The target is a GyrI-like small molecule binding domain-containing protein from Clostridiaceae, possibly represented here by a single domain.

Target sequence: MEKETISITIYGENIDNDFKWEDWYEDAKKIIESLGYDYNYVGIRTQKLNSGKVMKLSRNEKKVLNEIQSGQEIKYISMFSLPEDFQSASFDYDVMIVKNSQFTTLTVNKGDFNKIDEQKLLQLLSKYVDNGHGEIYEMDRYESPLIYASKANPTSFFKTLKIIKEIS

The site is a stretch of β-sheet rich in aromatic residues, bordered by loops and short helical segments. The starting design was a helical minibinder of 63 residues.

Starting sequence: MTKKERIEYWFEMMKQMKKHYDPKKNDVFKQVVNIADFFIKKIPKDGEEDESFEKILKEIKND

Folding the sequences together gives this model.
């Protein structure tokens, strides 16, 4: 597994008028697939699925789709492509894409970032955020791009963080 | 980095996140914890399960 990741995070609240989690979910699935990976793990938190734990998609796909289509409030969705032989909790995902009330983050292997049309991706991620701003940043795989995106910790706590670009 | 060192690193970062967490951001904290919990539990045990891992994770989730 490649040591370094690159993340694109768009900060902001959900757009009020046109936001549908189903539309975001389908776009996110398309992003994973366009990078050449299989979407295979998911975390979703709703009133009914209140634990929000990460689970294998192949055993839970109908449950996930039912929750997205149910009209109930969704708190967050986390989507992953894990390699077939992942065995350790070394954060060994090829792709992670998440959305919550504060931000949307896409994280990929550093080597895969060069395959991304950055402007198209920024437009796609920003589509669901009101007055969003963003960052593109690099970290070693053992640091969490989401703990960084939460902004609860000083930037200096992240030993391997390199901010590549700020998006306004 | 050893399994224990990785867990202590993540615990410290999540503890700081919890101290600064806005109540309106509770779903963000839960999302991060659940992702970490999934990946940390996949680390092979170094012999007997250290119950302090589960206690630490429980404290993070419940507080």
């Amino acid at each position: 597994m490649e040591k370094e990741t690159i993340s694109i995070t768009i900060y902001g609240e959900n757009i009020d008028n046109d936001f549908k989690w189903e539309d975001w979910y389908e776009d996110a699935k398309k992003i994973i697939e366009s990078l050449g990976y299989d979407y295979n793990y998911v975390g979703i938190r709703t009133q009914k699925l209140n634990s929000g734990k990460v689970m294998k998609l192949s055993r839970n796909e109908k449950k996930v789709l039912n929750e997205i289509q149910s009209g109930q409030e969704i708190k967050y969705i986390s989507m992953f492509s894990l390699p077939e032989d992942f065995q350790s909790a070394s954060f060994d995902y090829d792709v992670m894409i998440v959305k919550n009330s504060q931000f949307t983050t896409l994280t990929v292997n550093k080597g895969d970032f060069n395959k991304i049309d950055e402007q198209k991706l920024l437009q796609l991620l920003s589509k669901y955020v009101d007055n969003g701003h963003g960052e593109i940043y690099e970290m070693d795989r053992y640091e969490s791009p989401l703990i960084y995106a939460s902004k609860a910790n000083p930037t200096s706590f992240f030993k391997t963080l390199k901010i590549i670009k700020e998006i306004s | 980095m050893t399994k224990k060192e990785r867990i202590e690193y993540w615990f410290e970062m999540m503890k700081q996140m919890k101290k600064h967490y806005d109540p309106k951001k509770n779903d963000v904290f839960k999302q991060v914890v659940n992702i970490a919990d999934f990946f940390i539990k996949k680390i092979p045990k170094d012999g007997e399960e250290d119950e302090s891992f589960e206690k630490i994770l429980k404290e993070i989730k419940n507080d």

Binder helix 2 lay across the sheet, meeting target Y76, S78, F80 and L82, while helix 1 ran along the flank formed by target residues Y142 to F158. Each variant was compared with the reference, the best design up to that point. All structures and binding outcomes here were predicted rather than measured.

## Variant 1: W10F+I43L

With W10F+I43L, predicted binding stayed about as before. In helix 1, the smaller ring at position 10 still rested against target F91 and exchanged target S144 for I147. Loop residue 43, previously without a steady partner, only grazed target S88. Both replacements conserved hydrophobic character, and the starting design remained the reference.

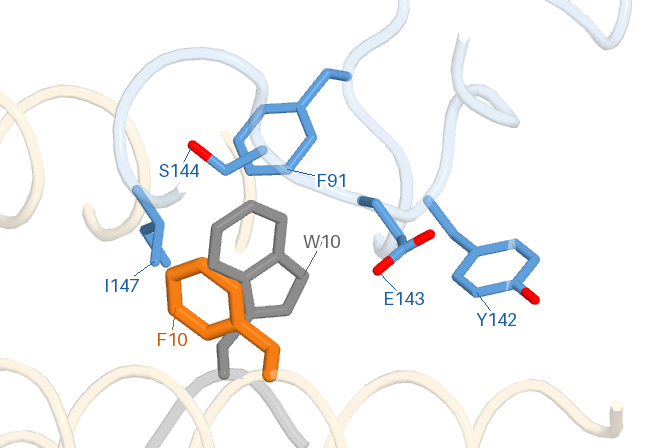
W10F, with the old side chain gray, the new one orange, and target F91, S144 and I147 among the blue residues. The close-ups each come from a single predicted structure, whose polar contacts are dashed; the text follows the consensus of the predictions, so the two can differ.

## Variant 2: K30M+I35F

K30M+I35F was predicted to leave binding essentially unchanged and was not kept. In helix 2, methionine lay against target R45 and Y76 as lysine had. F35 reached beyond target F80 to Y93, M96 and L146. There seemed to be room for a ring, but the wider contact brought the pair no evident advantage.

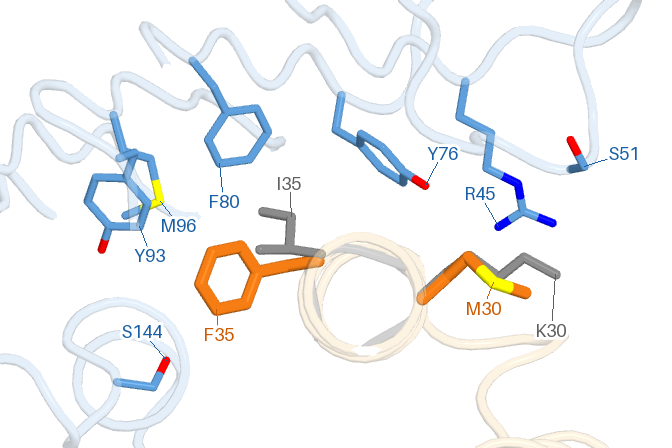
I35F and K30M with target R45, Y76, F80, Y93 and M96.

## Variant 3: R6K+I43Y

The R6K+I43Y variant was modelled as neither stronger nor weaker than the reference. Lysine preserved both the positive charge in helix 1 and the contact with target Y142. Y43 touched target A89 and hydrogen-bonded to S88 through its own backbone, a bond that needs no tyrosine ring. Neither replacement was retained.

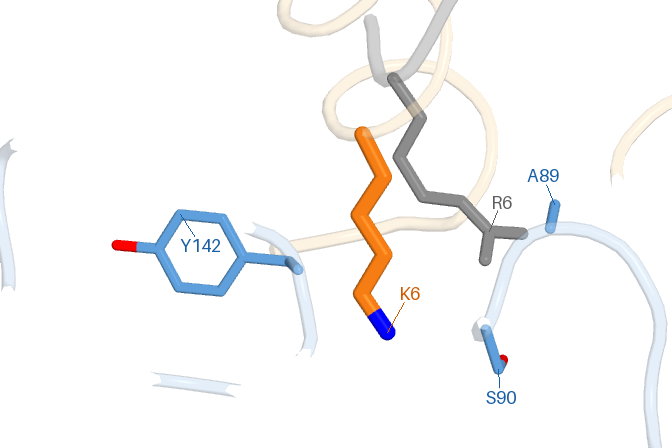
R6K beside target A89, S90 and Y142.

## Variant 4: H20F+Q31M+K61W

For H20F+Q31M+K61W, binding was expected to hold, and the reference stood. Q31 in helix 2 had hydrogen-bonded to target S78, N100 and the I77 backbone. Methionine gave up those bonds but kept target Y76 and added V98 and F103, so nonpolar contact may have compensated. F20 only brushed target A152, while W61 in helix 3 removed a like charge near target K53 without finding a partner.

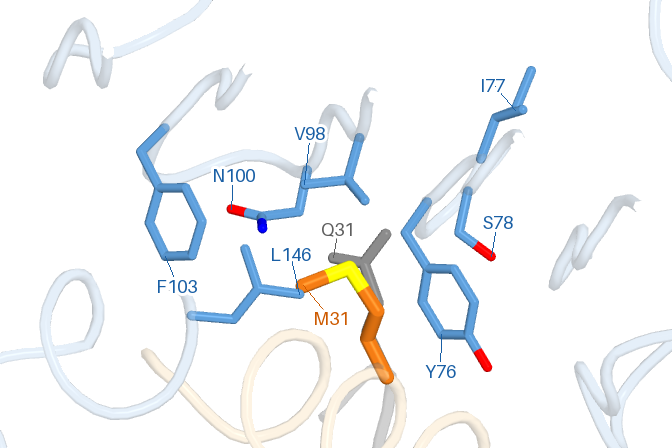
Q31M among target Y76, I77, S78, V98, N100 and F103.

## Variant 5: Q31W+V32L

With Q31W+V32L, the binder was predicted to bind less avidly, and the pair was dropped. The reference had its Q31 hydrogen bonds, with V32 against target L146 and I147. The variant could not be placed reliably, so its contacts are unknown. Crowding by two larger neighbours is plausible but unproven.

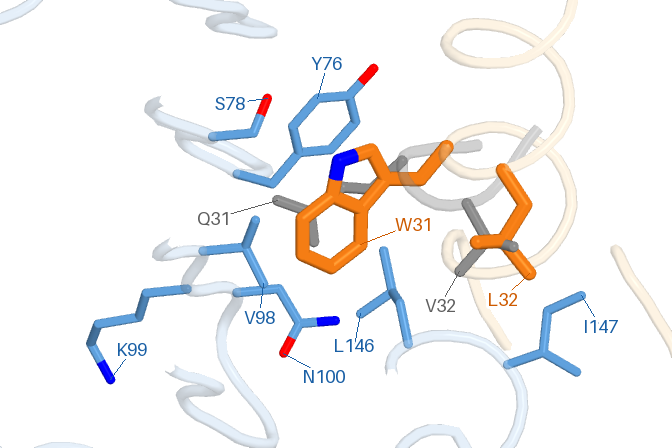
Q31W and V32L with target Y76, S78, N100, L146 and I147.

## Variant 6: N34L+F38P

N34L+F38P was predicted to weaken binding and was discarded. Leucine could not reproduce the hydrogen bonds from N34 to target Y76 and the backbone of target S51 and G52. Proline abandoned the patch of target Y41, V54 and L82 that F38 had covered, touching F91 instead. It may also have distorted helix 2, since binder F39 lost target F80 and L82.

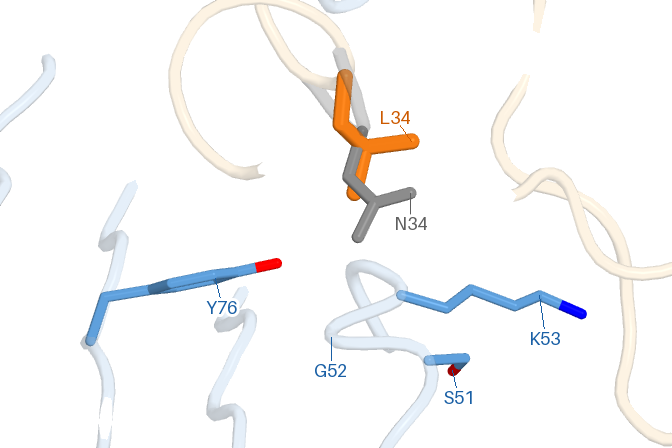
N34L beside target S51, G52, K53 and Y76.

## Variant 7: M13E+K30Q+N34D

The M13E+K30Q+N34D variant was modelled as the stronger binder and became the reference. E13 in helix 1 kept contact with target I147 and F157 and gained a hydrogen bond to the S144 backbone, despite the nearby negative charge of target E143. Q30 stayed against target R45 and Y76, and D34 remained bonded to target G52 and Y76 while losing S51 and K53.

Carboxylates accept backbone hydrogen bonds well, and a less positive helix 2 may have suited the area around target R45. No single replacement can take the credit.

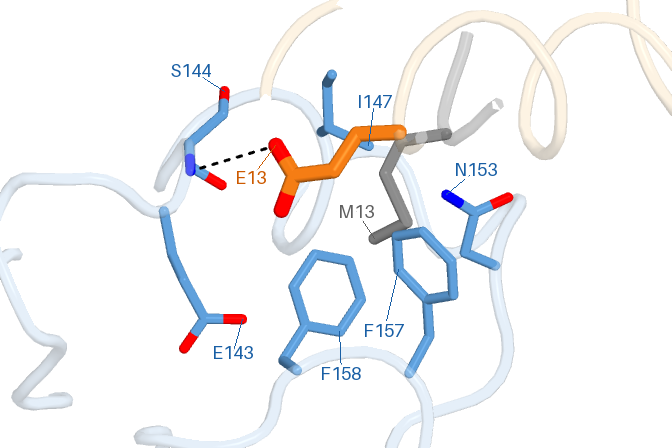
M13E with target E143, S144, I147, N153 and F157.

## Variant 8: Q16Y+V33Y

For Q16Y+V33Y, predicted binding rose sharply, and both were carried forward. Q16 in helix 1 had touched only target F157, whereas tyrosine also covered N153 and P154. Aromatic rings sit well against proline and phenylalanine, making this the likelier explanation. Binder position 33 had no steady target contact before or after, although an indirect contribution cannot be excluded.

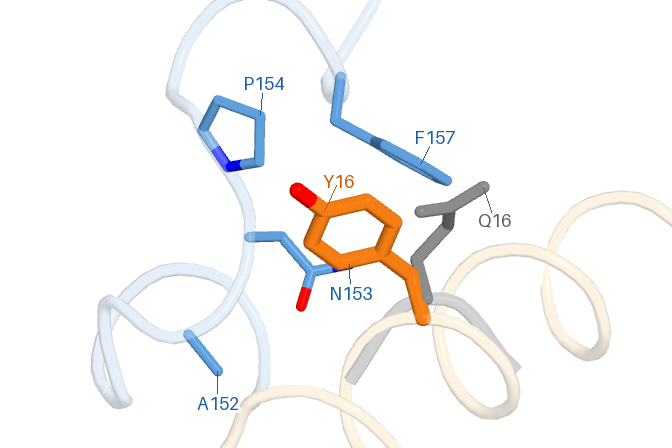
Q16Y beside target A152, N153, P154 and F157.

## Variant 9: F39Q+I43V

With F39Q+I43V, the binder was expected to bind far less avidly, so the reference stood. F39 in helix 2 had nestled among target F86, S88, F91, D92 and Y93, and glutamine offered only a hydrogen bond to D92. The shorter V43 lost target S88 and A89. A polar bond was apparently poor compensation for uncovering this largely aromatic loop.

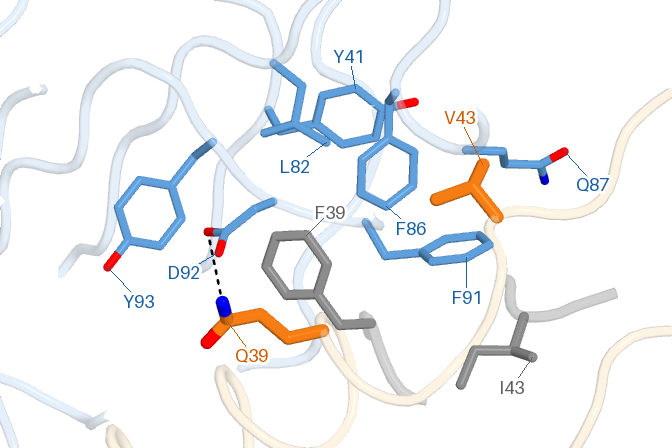
F39Q and I43V with target F86, F91, D92 and Y93.

## Variant 10: K42A+K61Y

K42A+K61Y was computed to weaken binding and was set aside. At the end of helix 2, A42 still touched target F86, and its backbone hydrogen bond moved from target S88 to Q87. Binder position 61 had no steady partner either way. Lysine's long chain may have covered F86 better, but the contacts offer no clear explanation.

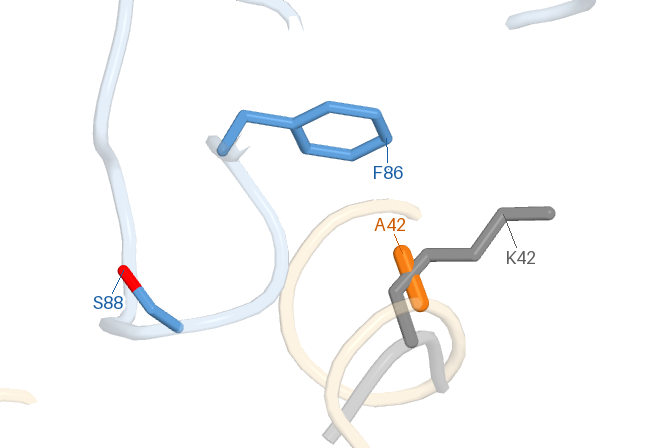
K42A beside target F86 and S88.

## Variant 11: F39L+I43V

The F39L+I43V variant was modelled as much the weaker binder and was not kept. L39 retained only target F91 and Y93, V43 again lost its contacts, and binder F38 again lost target F86. Keeping position 39 hydrophobic was therefore not enough in this pairing. Because variant 9 also carried I43V, either the missing ring or the valine could account for both losses.

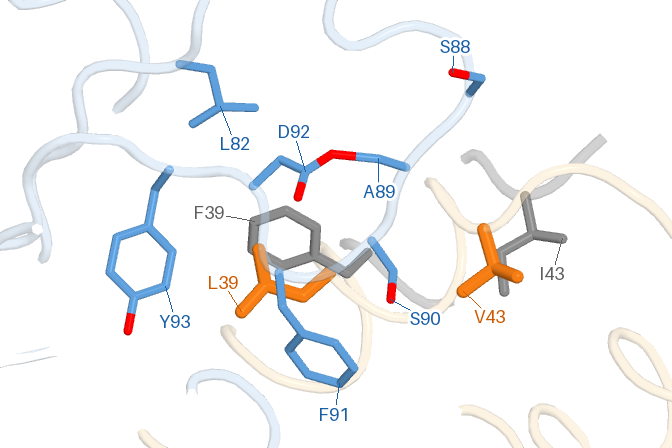
F39L and I43V with target S88, A89, F91 and Y93.

## Variant 12: H20R+K25S+V28K

For H20R+K25S+V28K, computed binding fell steeply, leaving the reference in place. R20 settled against target A152, while loop residue S25 lost target Q102. K28 kept valine's partners, target Q102 and F103, adding a hydrogen bond to Q102 and contact with S150. These contacts hardly explain the loss, though partly burying a charge beside F103 could have been costly.

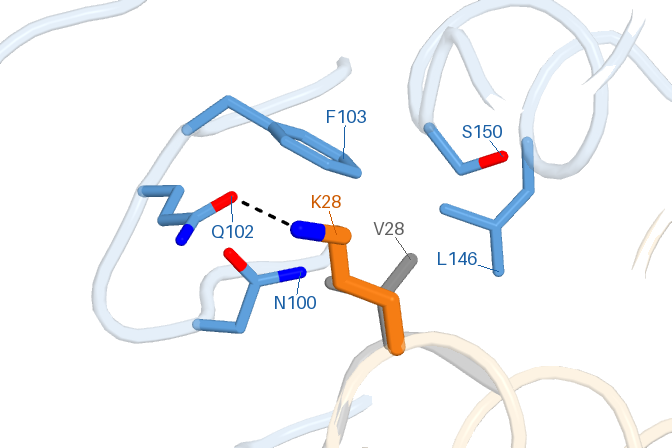
V28K among target N100, Q102, F103, L146 and S150.

## Variant 13: W10L+I43L

With W10L+I43L, the binder was predicted to bind more avidly and became the new reference. L10 kept target F91 but not S144, and L43 kept target S88 but not A89, so added contact does not explain the gain. I43L had also appeared in the neutral variant 1. Leucine may have fitted position 10 better than a ring, but the surrounding sequence had changed too.

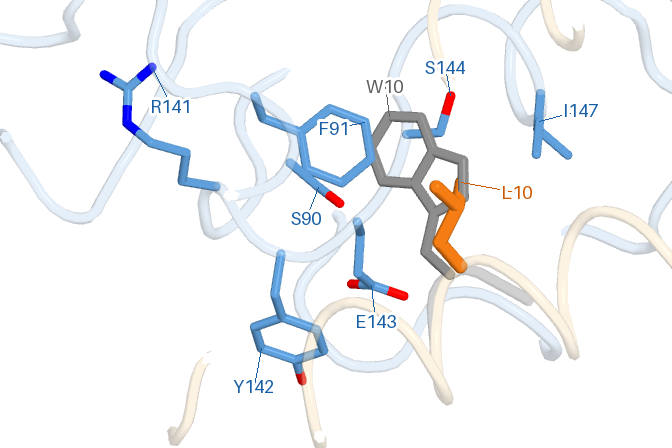
W10L with target F91, Y142, E143, S144 and I147.

## Variant 14: Y16N+Q31T

Y16N+Q31T was predicted to weaken binding greatly and was rejected. N16 hydrogen-bonded to target N153 but lost P154. T31 touched only target Y76, giving up V98 and the bonds to I77, S78 and N100. Threonine was probably too short to replace either glutamine's polar contacts or the nonpolar ones methionine had made.

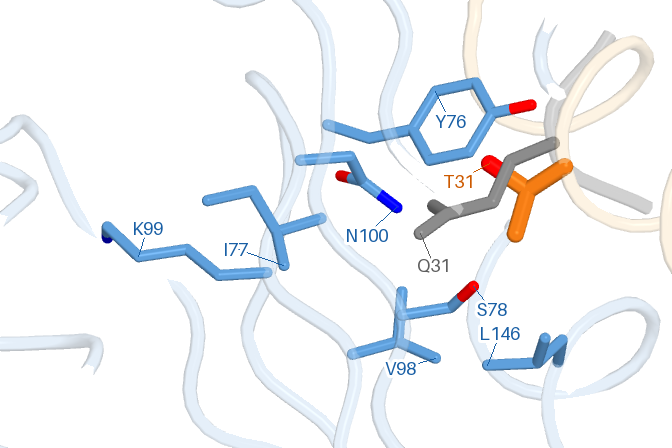
Q31T with target Y76, I77, S78, V98 and N100.

## Variant 15: Y16N+Q31T+F39W

The Y16N+Q31T+F39W variant was modelled as far weaker than the reference and was dropped. Binder positions 16 and 31 repeated the losses just seen. W39 left target L82 and Y93 to lie along S88, A89 and S90. The larger ring did not rescue the design, and its own effect remained unclear.

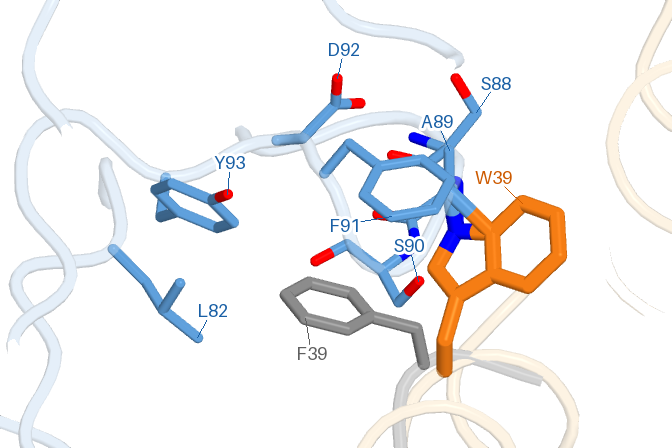
F39W among target L82, S88, A89, S90 and Y93.

## Variant 16: H20V+K42Q

For H20V+K42Q, predicted binding held roughly level, and the reference was unchanged. V20 in helix 1 sat against target A152, which histidine had only skimmed. Q42 maintained the contact with target F86, suggesting that this position did not require a positive charge.

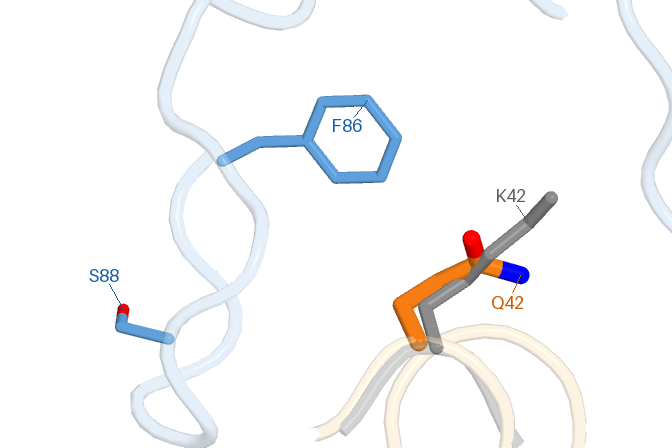
K42Q beside target F86 and S88.

## Variant 17: Y21F+Q31T

With Y21F+Q31T, the binder was expected to bind far less avidly, and neither replacement was kept. Loop residue F21 made closer contact with target A152 and reached S150, but T31 again retained only target Y76. A large loss with binder Y16 intact pointed toward Q31T as the common cause, although it was never tried alone.

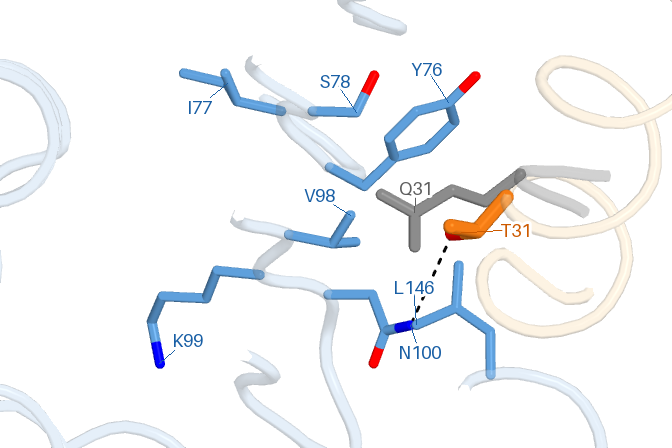
Q31T beside target Y76, I77, S78, V98 and N100.

## The final design

The best design was variant 13, carrying W10L+M13E+Q16Y+K30Q+V33Y+N34D+I43L. It was predicted to bind far better than the start, with a confidently modelled interface.

Final sequence: MTKKERIEYLFEEMKYMKKHYDPKKNDVFQQVYDIADFFIKKLPKDGEEDESFEKILKEIKND

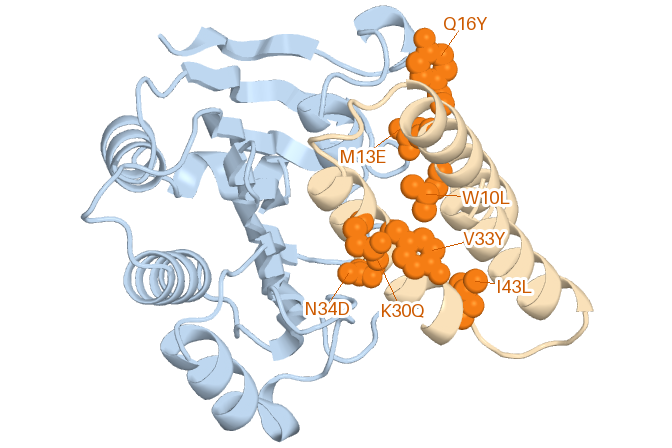
The final complex, with the target pale blue, the binder pale orange and side chains that differ from the start as orange spheres.

## What this target wants from a binder

Along helix 2, the predictions favored a long, unbranched residue at position 31. Glutamine bonded to target I77, S78 and N100, and methionine appeared tolerable. They also favored a hydrogen-bond acceptor at 34 for target G52 and Y76, and phenylalanines at 38 and 39 against target Y41, V54, L82 and Y93. Valine suited position 28, lysine or glutamine 42, and leucine or isoleucine the adjoining loop position 43.

Along helix 1, they favored leucine at 10 against target F91, glutamate at 13 reaching the target S144 backbone, and tyrosine at 16 over target N153, P154 and F157.

The predictions disfavored designs with threonine or tryptophan at 31, asparagine at 16, lysine at 28, alanine at 42, leucine at 34 with proline at 38, or a nonaromatic 39 with valine at 43. Every variant combined replacements, so each of these preferences remains an inference.